Designing a nanobody against a Vibrionaceae acetyltransferase

The target is an acetyltransferase from Vibrionaceae: MNFTITTSNLILRDFTPSDVKHYVYQCQDPKYQRYYNEEDCSIEKSTLLANMFIEQALESPRTQYHLAIQCKFSGHYLGLAALRLEPKNQASIGCGLARNRQGKGVAEEAMLALVNYGFNQLDVKRVYAETLSSNKAAIRLCKRVGMSIDCERTNDRFFKDKWWTTTVLHMTR

The starting nanobody, numbered sequentially along its chain: DVQLQASGGGSVQAGGSLRLSCVASQNLSRFVLMGWYRQVPGSQRERVALIELSTITYAGSVEGRFTISRDNAKNSIYLQMNNLKPEDSAVYYCRAEGERSYWGQGTQVTVSS

Predicted complex (target, then binder):
Amino acid sequence: MNFTITTSNLILRDFTPSDVKHYVYQCQDPKYQRYYNEEDCSIEKSTLLANMFIEQALESPRTQYHLAIQCKFSGHYLGLAALRLEPKNQASIGCGLARNRQGKGVAEEAMLALVNYGFNQLDVKRVYAETLSSNKAAIRLCKRVGMSIDCERTNDRFFKDKWWTTTVLHMTR
Amino acid sequence: DVQLQASGGGSVQAGGSLRLSCVASQNLSRFVLMGWYRQVPGSQRERVALIELSTITYAGSVEGRFTISRDNAKNSIYLQMNNLKPEDSAVYYCRAEGERSYWGQGTQVTVSS
């Protein structure tokens, strides 16, 4: 598959084998790991995930869009943007940036492009994102993309010896 | 969000069979790994059978007796357990891994001599 979405500064594209190491390195960043269970960030798991992203691009019909974010001008891997189709014409979205590639606006540009693709090309009616309520940067990012808070799930998950609340943000068309 | 519901545990005599089921609330293609773990009180949770992308693996102690399978249309995985032994008695947990690790609630399997 040669799926791409091109924006002003970015190319969102299918993962390739050469992206695996970059994704693994991203998942090893302590800033990335701040909001995840320790087991979810292991080298073994992140390698499996990157390989899954490659395989998902080959599915027909495709429901999982885990895309590499590439700088249009330098060609560098900048992170992952994801859109995952679900029943009832909705999709979850997510974004994670590479270590030292967290330039202002990258995540917003990538997520907006992928959200618009979902609404315009995939018959999505509702897009949502889940994040820990303490991750205020992620909440602000979702709001800049055009989302609003839908709900919160208090004491939703337990890890790092504490309970975490989840904020759900969404957008409908 | 992802929810996993495990079922099918129970009591059986040695040499008997049980079939465990685990239903996910999301499409199984979302997960890199799905499978079954088990735990005896006081011990670490142990891998039993995994589907990792398209590769199936088993713990040596169950190979040839247990079969893991998946049904994508039903968002389900199964563990067929044949020729059960008392040492297979444990709480069995289904696991799915995508961007995070998800666990079902346990189902007790008890095998009597």
């Amino acid at each position: 598959m040669n799926f791409t979405i091109t924006t002003s500064n970015l190319i969102l594209r299918d993962f390739t084998p050469s992206d695996v190491k970059h994704y693994v390195y991203q998942c090893q960043d302590p800033k990335y790991q701040r909001y995840y269970n320790e087991e979810d960030c292991s080298i073994e798991k992140s390698t499996l995930l990157a390989n899954m992203f490659i395989e998902q691009a080959l599915e027909s019909p495709r429901t999982q869009y885990h895309l590499a974010i590439q700088c249009k001008f330098s060609g560098h891997y900048l992170g992952l943007a994801a859109l995952r189709l679900e029943p009832k014409n909705q999709a979850s979205i997510g974004c994670g940036l590479a270590r030292n590639r967290q330039g202002k606006g990258v995540a917003e540009e990538a997520m907006l492009a992928l959200v618009n693709y979902g609404f315009n090309q995939l018959d999505v009616k509702r897009v949502y994102a889940e994040t820990l309520s303490s991750n205020k940067a992620a909440i602000r990012l979702c709001k800049r993309v055009g989302m609003s808070i839908d709900c919160e799930r208090t004491n939703d998950r337990f890890f790092k010896d504490k309970w975490w609340t989840t904020t759900v943000l969404h957008m409908t068309r | 969000d992802v929810q996993l519901q495990a079922s099918g545990g129970g009591s059986v005599q040695a040499g008997g069979s049980l079939r465990l089921s685990c239903v996910a609330s999301q499409n199984l293609s979302r997960f890199v790994l799905m499978g079954w773990y088990r735990q005896v009180p006081g011990s670490q949770r142990e891998r039993v059978a995994l589907i990792e992308l398209s590769t199936i693996t088993y713990a040596g102690s169950v190979e040839g007796r247990f079969t893991i399978s998946r049904d994508n249309a039903k968002n389900s995985i199964y563990l067929q357990m044949n020729n059960l032994k008392p040492e297979d008695s444990a709480v069995y947990y289904c696991r799915a891994e995508g961007e995070r690790s998800y666990w079902g609630q346990g189902t007790q399997v008890t095998v009597s001599s």

Every structure and effect described here comes from computer prediction, and none has been measured.

True or false: the M34V/E99I variant is predicted to bind less tightly than the starting design. False; it binds more tightly in the model. Binder position 34, in CDR1, makes no steady contact either way. In CDR3, Glu99 only grazes the target, whereas Ile99 packs against the target's Tyr36, Leu49 and Phe53, and the binder's Arg100 gains a hydrogen bond to the target's Tyr35 backbone. A hydrophobic side chain probably suits this patch better than a charge, though the two swaps share the credit. This variant becomes the parent sequence.

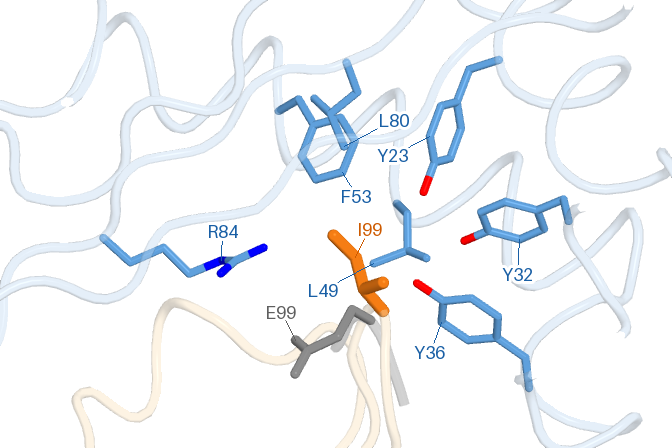
E99I near target Tyr36, Leu49 and Phe53, with the old side chain gray, the new one orange and target residues blue. These views use one predicted model apiece and draw its polar contacts as dashes; some don't hold up in repeat predictions, and the text doesn't count them.

Does R100F make the nanobody a weaker binder? Yes, weaker by prediction. Phenylalanine keeps the packing against the target's Tyr36 and Arg157 but loses the hydrogen bond to Tyr35. The binder's neighboring Ser101 also loses its backbone hydrogen bonds to the target's Asp40 and Arg157, so the rigid ring may unsettle this stretch of CDR3. Arg100 stays.

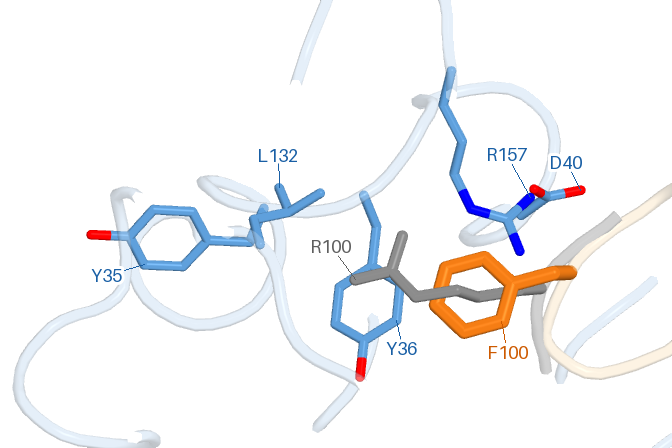
R100F beside target Tyr35, Tyr36 and Arg157.

Is the V32L/R95A variant going to bind worse? Yes, worse in the model. In CDR1, Leu32 covers the same helical target residues as valine: Leu48, Leu49 and Met52. In CDR3, Ala95 gives up arginine's salt bridge to the target's Glu39. That loss is a plausible cause, but this step cannot separate the swaps, and both are dropped.

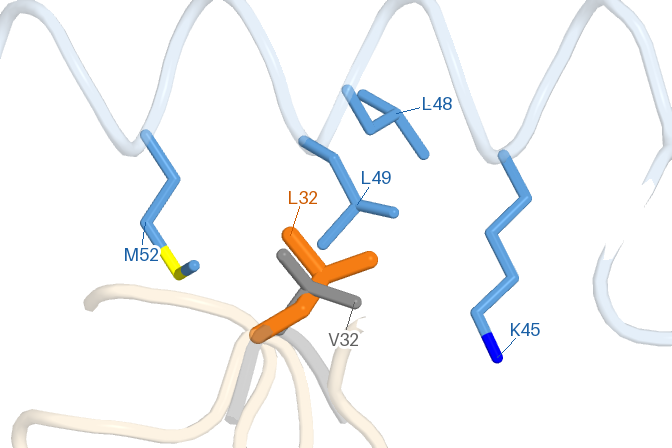
V32L against target Leu48, Leu49 and Met52.

True or false: F31V leaves the binder holding less tightly than the parent sequence. True; predicted binding is far weaker, and the model cannot place the binder reliably. Phe31 only brushes the target's Met52, so its contacts do not explain the loss. The ring may instead support the shape of CDR1, and it is kept.

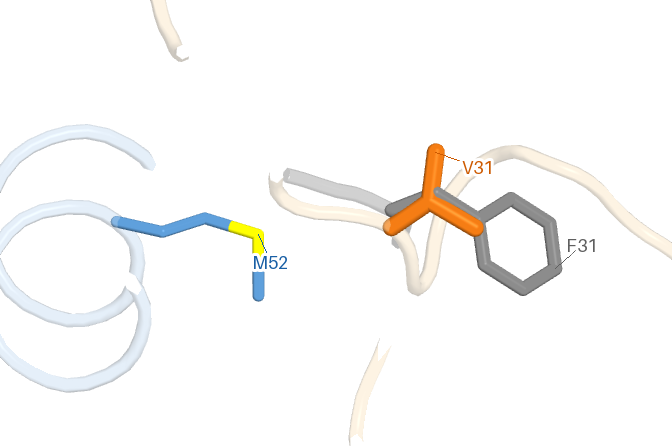
F31V near target Met52.

Does Y102F weaken binding? Yes, the prediction is weaker. Tyr102, in CDR3, lightly touches the target's Arg157, while Phe102 makes no steady contact. The hydrogen bonds from binder Arg100 to target Tyr35 and from binder Ser101 to target Arg157 also vanish, suggesting an indirect effect on the loop in this sequence. The swap is set aside.

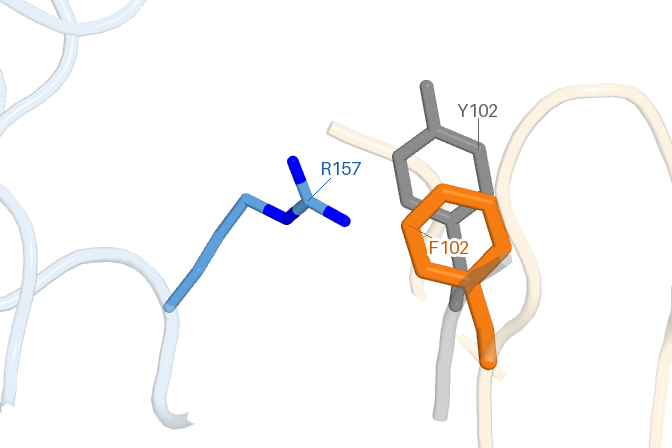
Y102F near target Arg157.

Will the V32D/L53W variant bind worse? Yes, far worse by prediction, and in a different pose. Asp32 loses valine's hold on the target's Leu48, Leu49 and Met52. In CDR2, Leu53 rests on the target's Met52, but Trp53 lands on its Pro87. A charge on a hydrophobic surface, an oversized ring or both could be responsible, and neither swap is kept.

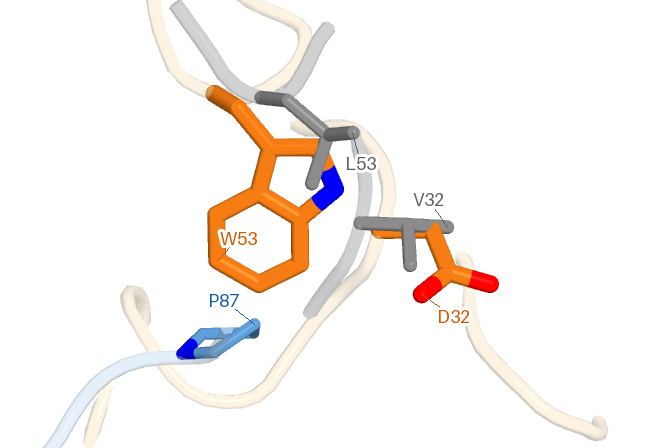
V32D/L53W near target Pro87, with the old binder laid onto the new pose.

True or false: the L53V/R100M variant binds less tightly than the parent sequence. False; computed binding is roughly equal. Val53 leaves the target's Met52 and just reaches its Leu48. Met100 packs against the target's Tyr36 and Arg157 without the Tyr35 hydrogen bond. Unless the swaps offset each other, that bond seems dispensable, and a flexible chain may fit here better than a ring. The parent sequence stands.

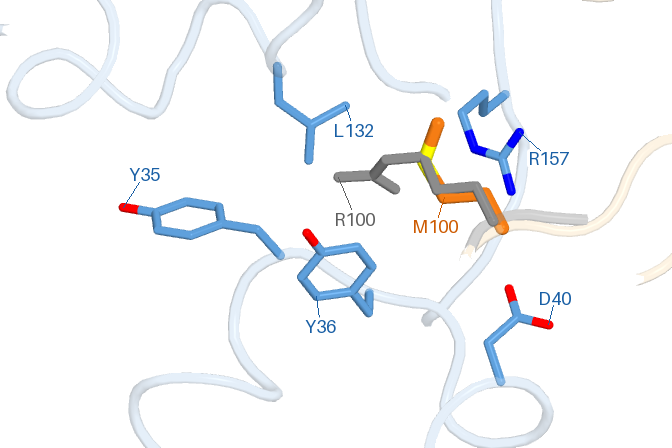
R100M beside target Tyr35, Tyr36 and Arg157.

Does F31M/Y102L make this a weaker binder? Yes, much weaker in the model, which finds no dependable pose. The swaps remove aromatic rings that only skim the target's Met52 and Arg157. The result resembles F31V and fits a structural role for Phe31, but Leu102 may contribute too. Both are discarded.

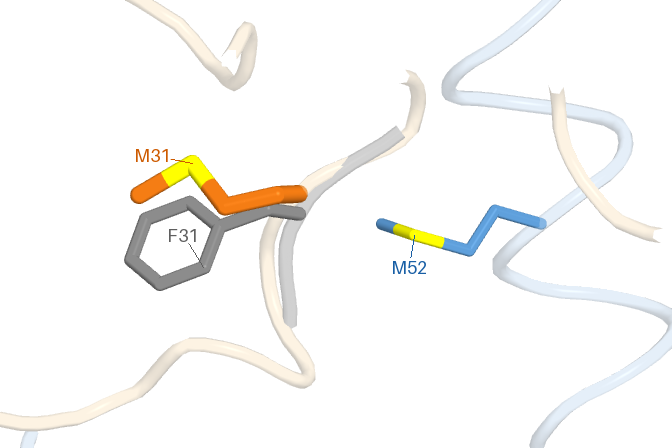
F31M near target Met52.

Is G98R going to bind worse? Yes, the prediction is far worse, with no trustworthy placement of the binder. Gly98, in CDR3, lies just within reach of the target's Asp40, Lys45 and Leu49. A long, positive side chain probably lacks room there and may be repelled by Lys45. Glycine stays.

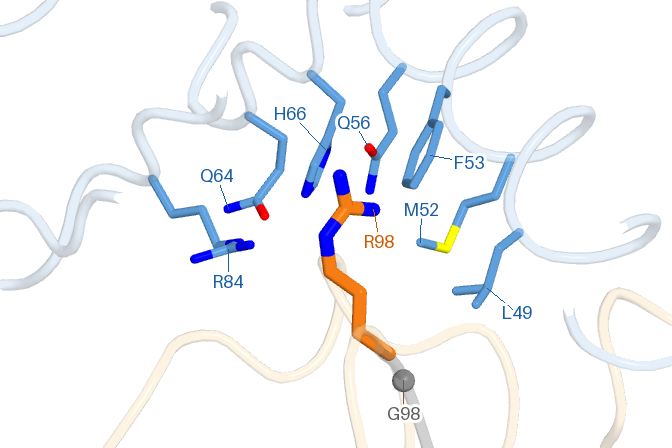
G98R laid onto the earlier design's pose, near target Leu49, Met52, Phe53 and Arg84.

True or false: the E52R variant binds less tightly than the parent sequence. False; it is predicted to bind more tightly. The binder's Glu52, in CDR2, packs against the target's Leu48. Arginine keeps that contact and adds a salt bridge to the target's Glu44, so the gain plausibly comes from putting a positive charge beside an acidic neighbor. This variant is the new parent sequence.

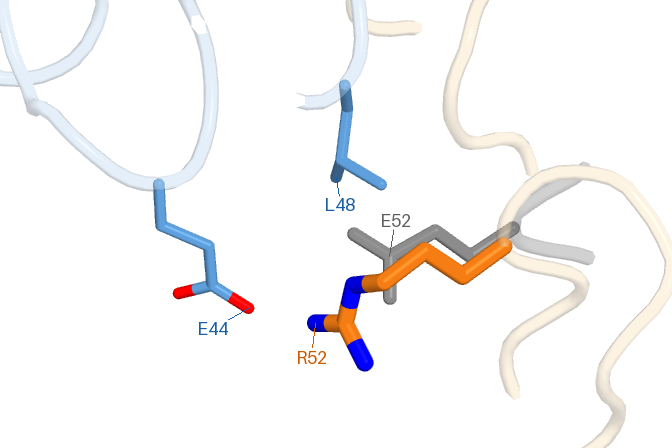
E52R beside target Glu44 and Leu48.

Does L53F weaken the binder? No, modelled binding is about unchanged. Phenylalanine packs on the target's Leu48 and Met52, as leucine does in the current parent sequence. The binder's Asn27 gains a hydrogen bond to the target's Leu85 backbone, without evident benefit. The position seems to tolerate hydrophobic side chains of several sizes, and Leu53 remains.

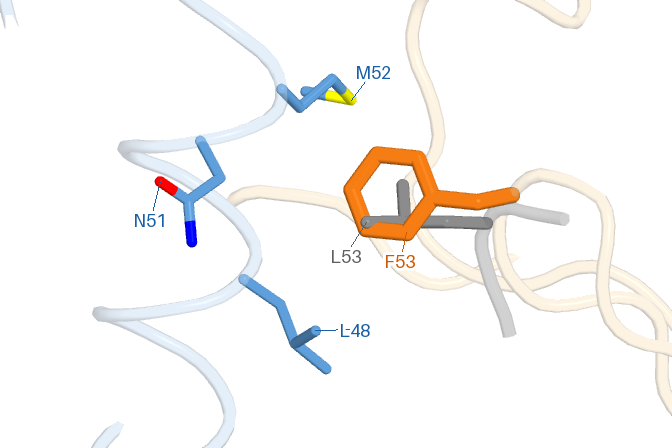
L53F against target Leu48 and Met52.

Will the I99M variant bind worse? No, about equally well by prediction. Ile99 packs against the target's Tyr36 and Leu49, while methionine keeps only Leu49. The binder's Asp1 meanwhile gains a salt bridge to the target's Arg157, which may compensate. Methionine appears hydrophobic and long enough for the site, but isoleucine is retained.

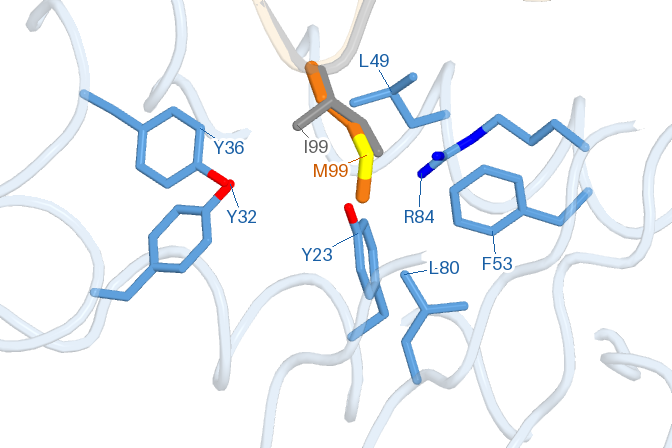
I99M near target Tyr36, Leu49 and Phe53.

True or false: R95Y/I99V binds less tightly than the parent sequence. True; predicted binding is much weaker. Tyr95 loses the salt bridge to the target's Glu39, and the shorter Val99 keeps the target's Tyr36 but loses Leu49. New backbone hydrogen bonds from binder positions 98 and 99 to the target's Lys45 do not rescue it. Either swap could be responsible, and both are dropped.

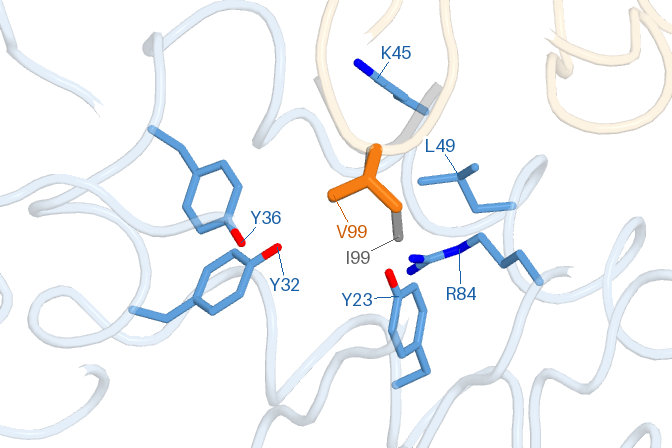
I99V near target Tyr36, Lys45 and Leu49.

Does Y102F make a weaker binder now that the parent sequence carries Arg52? No, predicted binding is essentially unchanged. This time Phe102 packs against the target's Arg157, and although the binder's Ser101 again loses its bond to that residue, Arg100 loses nothing. The cost of removing the hydroxyl seems to depend on the surrounding sequence. Tyr102 stays.

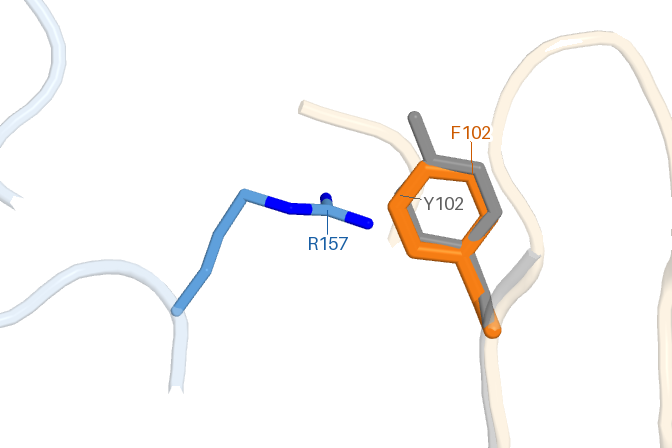
Y102F beside target Arg157.

Is R95K going to bind worse? No, about equally in the model. Lysine preserves the salt bridge to the target's Glu39. Both earlier variants lacking this charge fared worse, each alongside another swap, which suggests that the positive charge matters more than which residue supplies it. Arg95 remains.

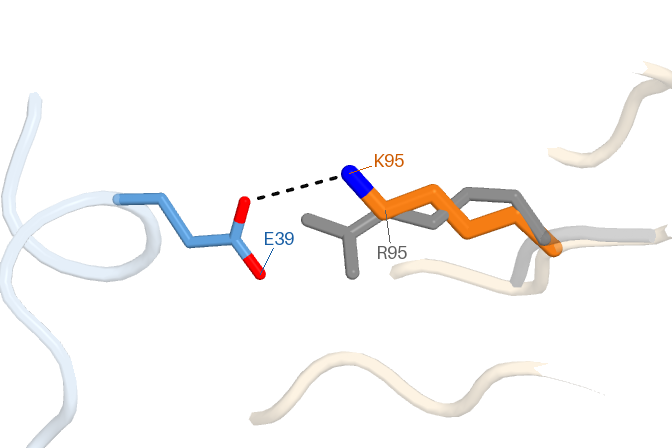
R95K beside target Glu39.

True or false: the G98S variant binds less tightly than the parent sequence. False; the prediction is tighter binding. Gly98 only grazes the target's Lys45 and Leu49, while Ser98 makes a backbone hydrogen bond to Lys45, and the binder's Asp1 gains one to the target's Tyr128. Glycine forms the same Lys45 bond in some weaker variants, so that bond alone is an unlikely explanation. Serine may steady the loop while being small enough to fit, and the swap is kept.

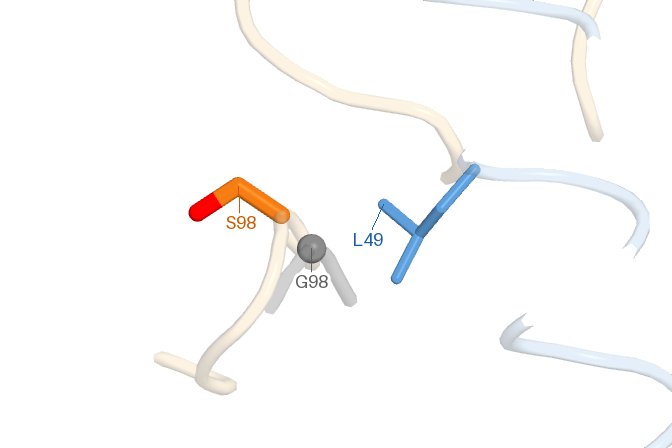
G98S near target Leu49.

The best design overall carries M34V/E52R/G98S/E99I and is predicted to bind far better than the start, with a confidently modelled interface: DVQLQASGGGSVQAGGSLRLSCVASQNLSRFVLVGWYRQVPGSQRERVALIRLSTITYAGSVEGRFTISRDNAKNSIYLQMNNLKPEDSAVYYCRAESIRSYWGQGTQVTVSS

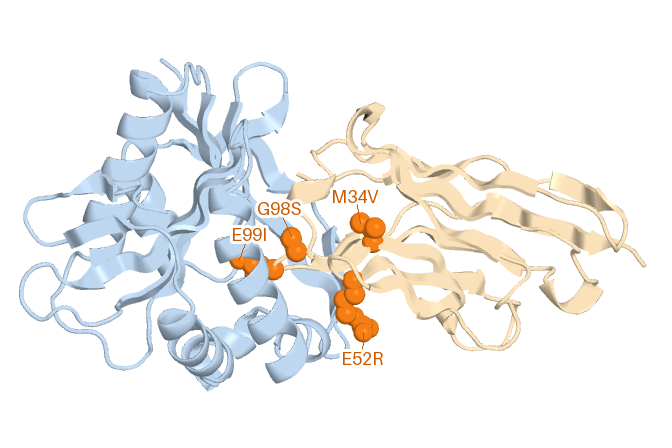
The final complex, with the target pale blue, the binder pale orange and side chains that differ from the start as orange spheres.

What does this target want from a binder? The predictions favor hydrophobic cover for its Tyr36, Leu48, Leu49, Met52 and Phe53, supplied by the binder's Val32, Leu53 and Ile99. Phenylalanine also serves at binder position 53, and methionine at 99. Around that patch they favor arginine or lysine at 95, facing the target's Glu39, and arginine at 52, although its salt bridge to the target's Glu44 is not evident in the final model.

Near the target's Lys45, the predictions favor a small serine at binder position 98, and at 100 they favor a long, flexible side chain against the target's Tyr36 and Arg157. The binder's Ser29, Arg30, Glu97 and Ser101 add polar links to the target's Gln56, Glu86, Lys45 and Asp40 respectively, though these positions are never varied.

The predictions argue against replacing the binder's Phe31, however little it touches, and against arginine at 98 or phenylalanine at 100. Paired swaps also suggest avoiding a charge at 32, tryptophan at 53, a neutral residue at 95, valine at 99 and leucine at 102, though none of these is tested alone.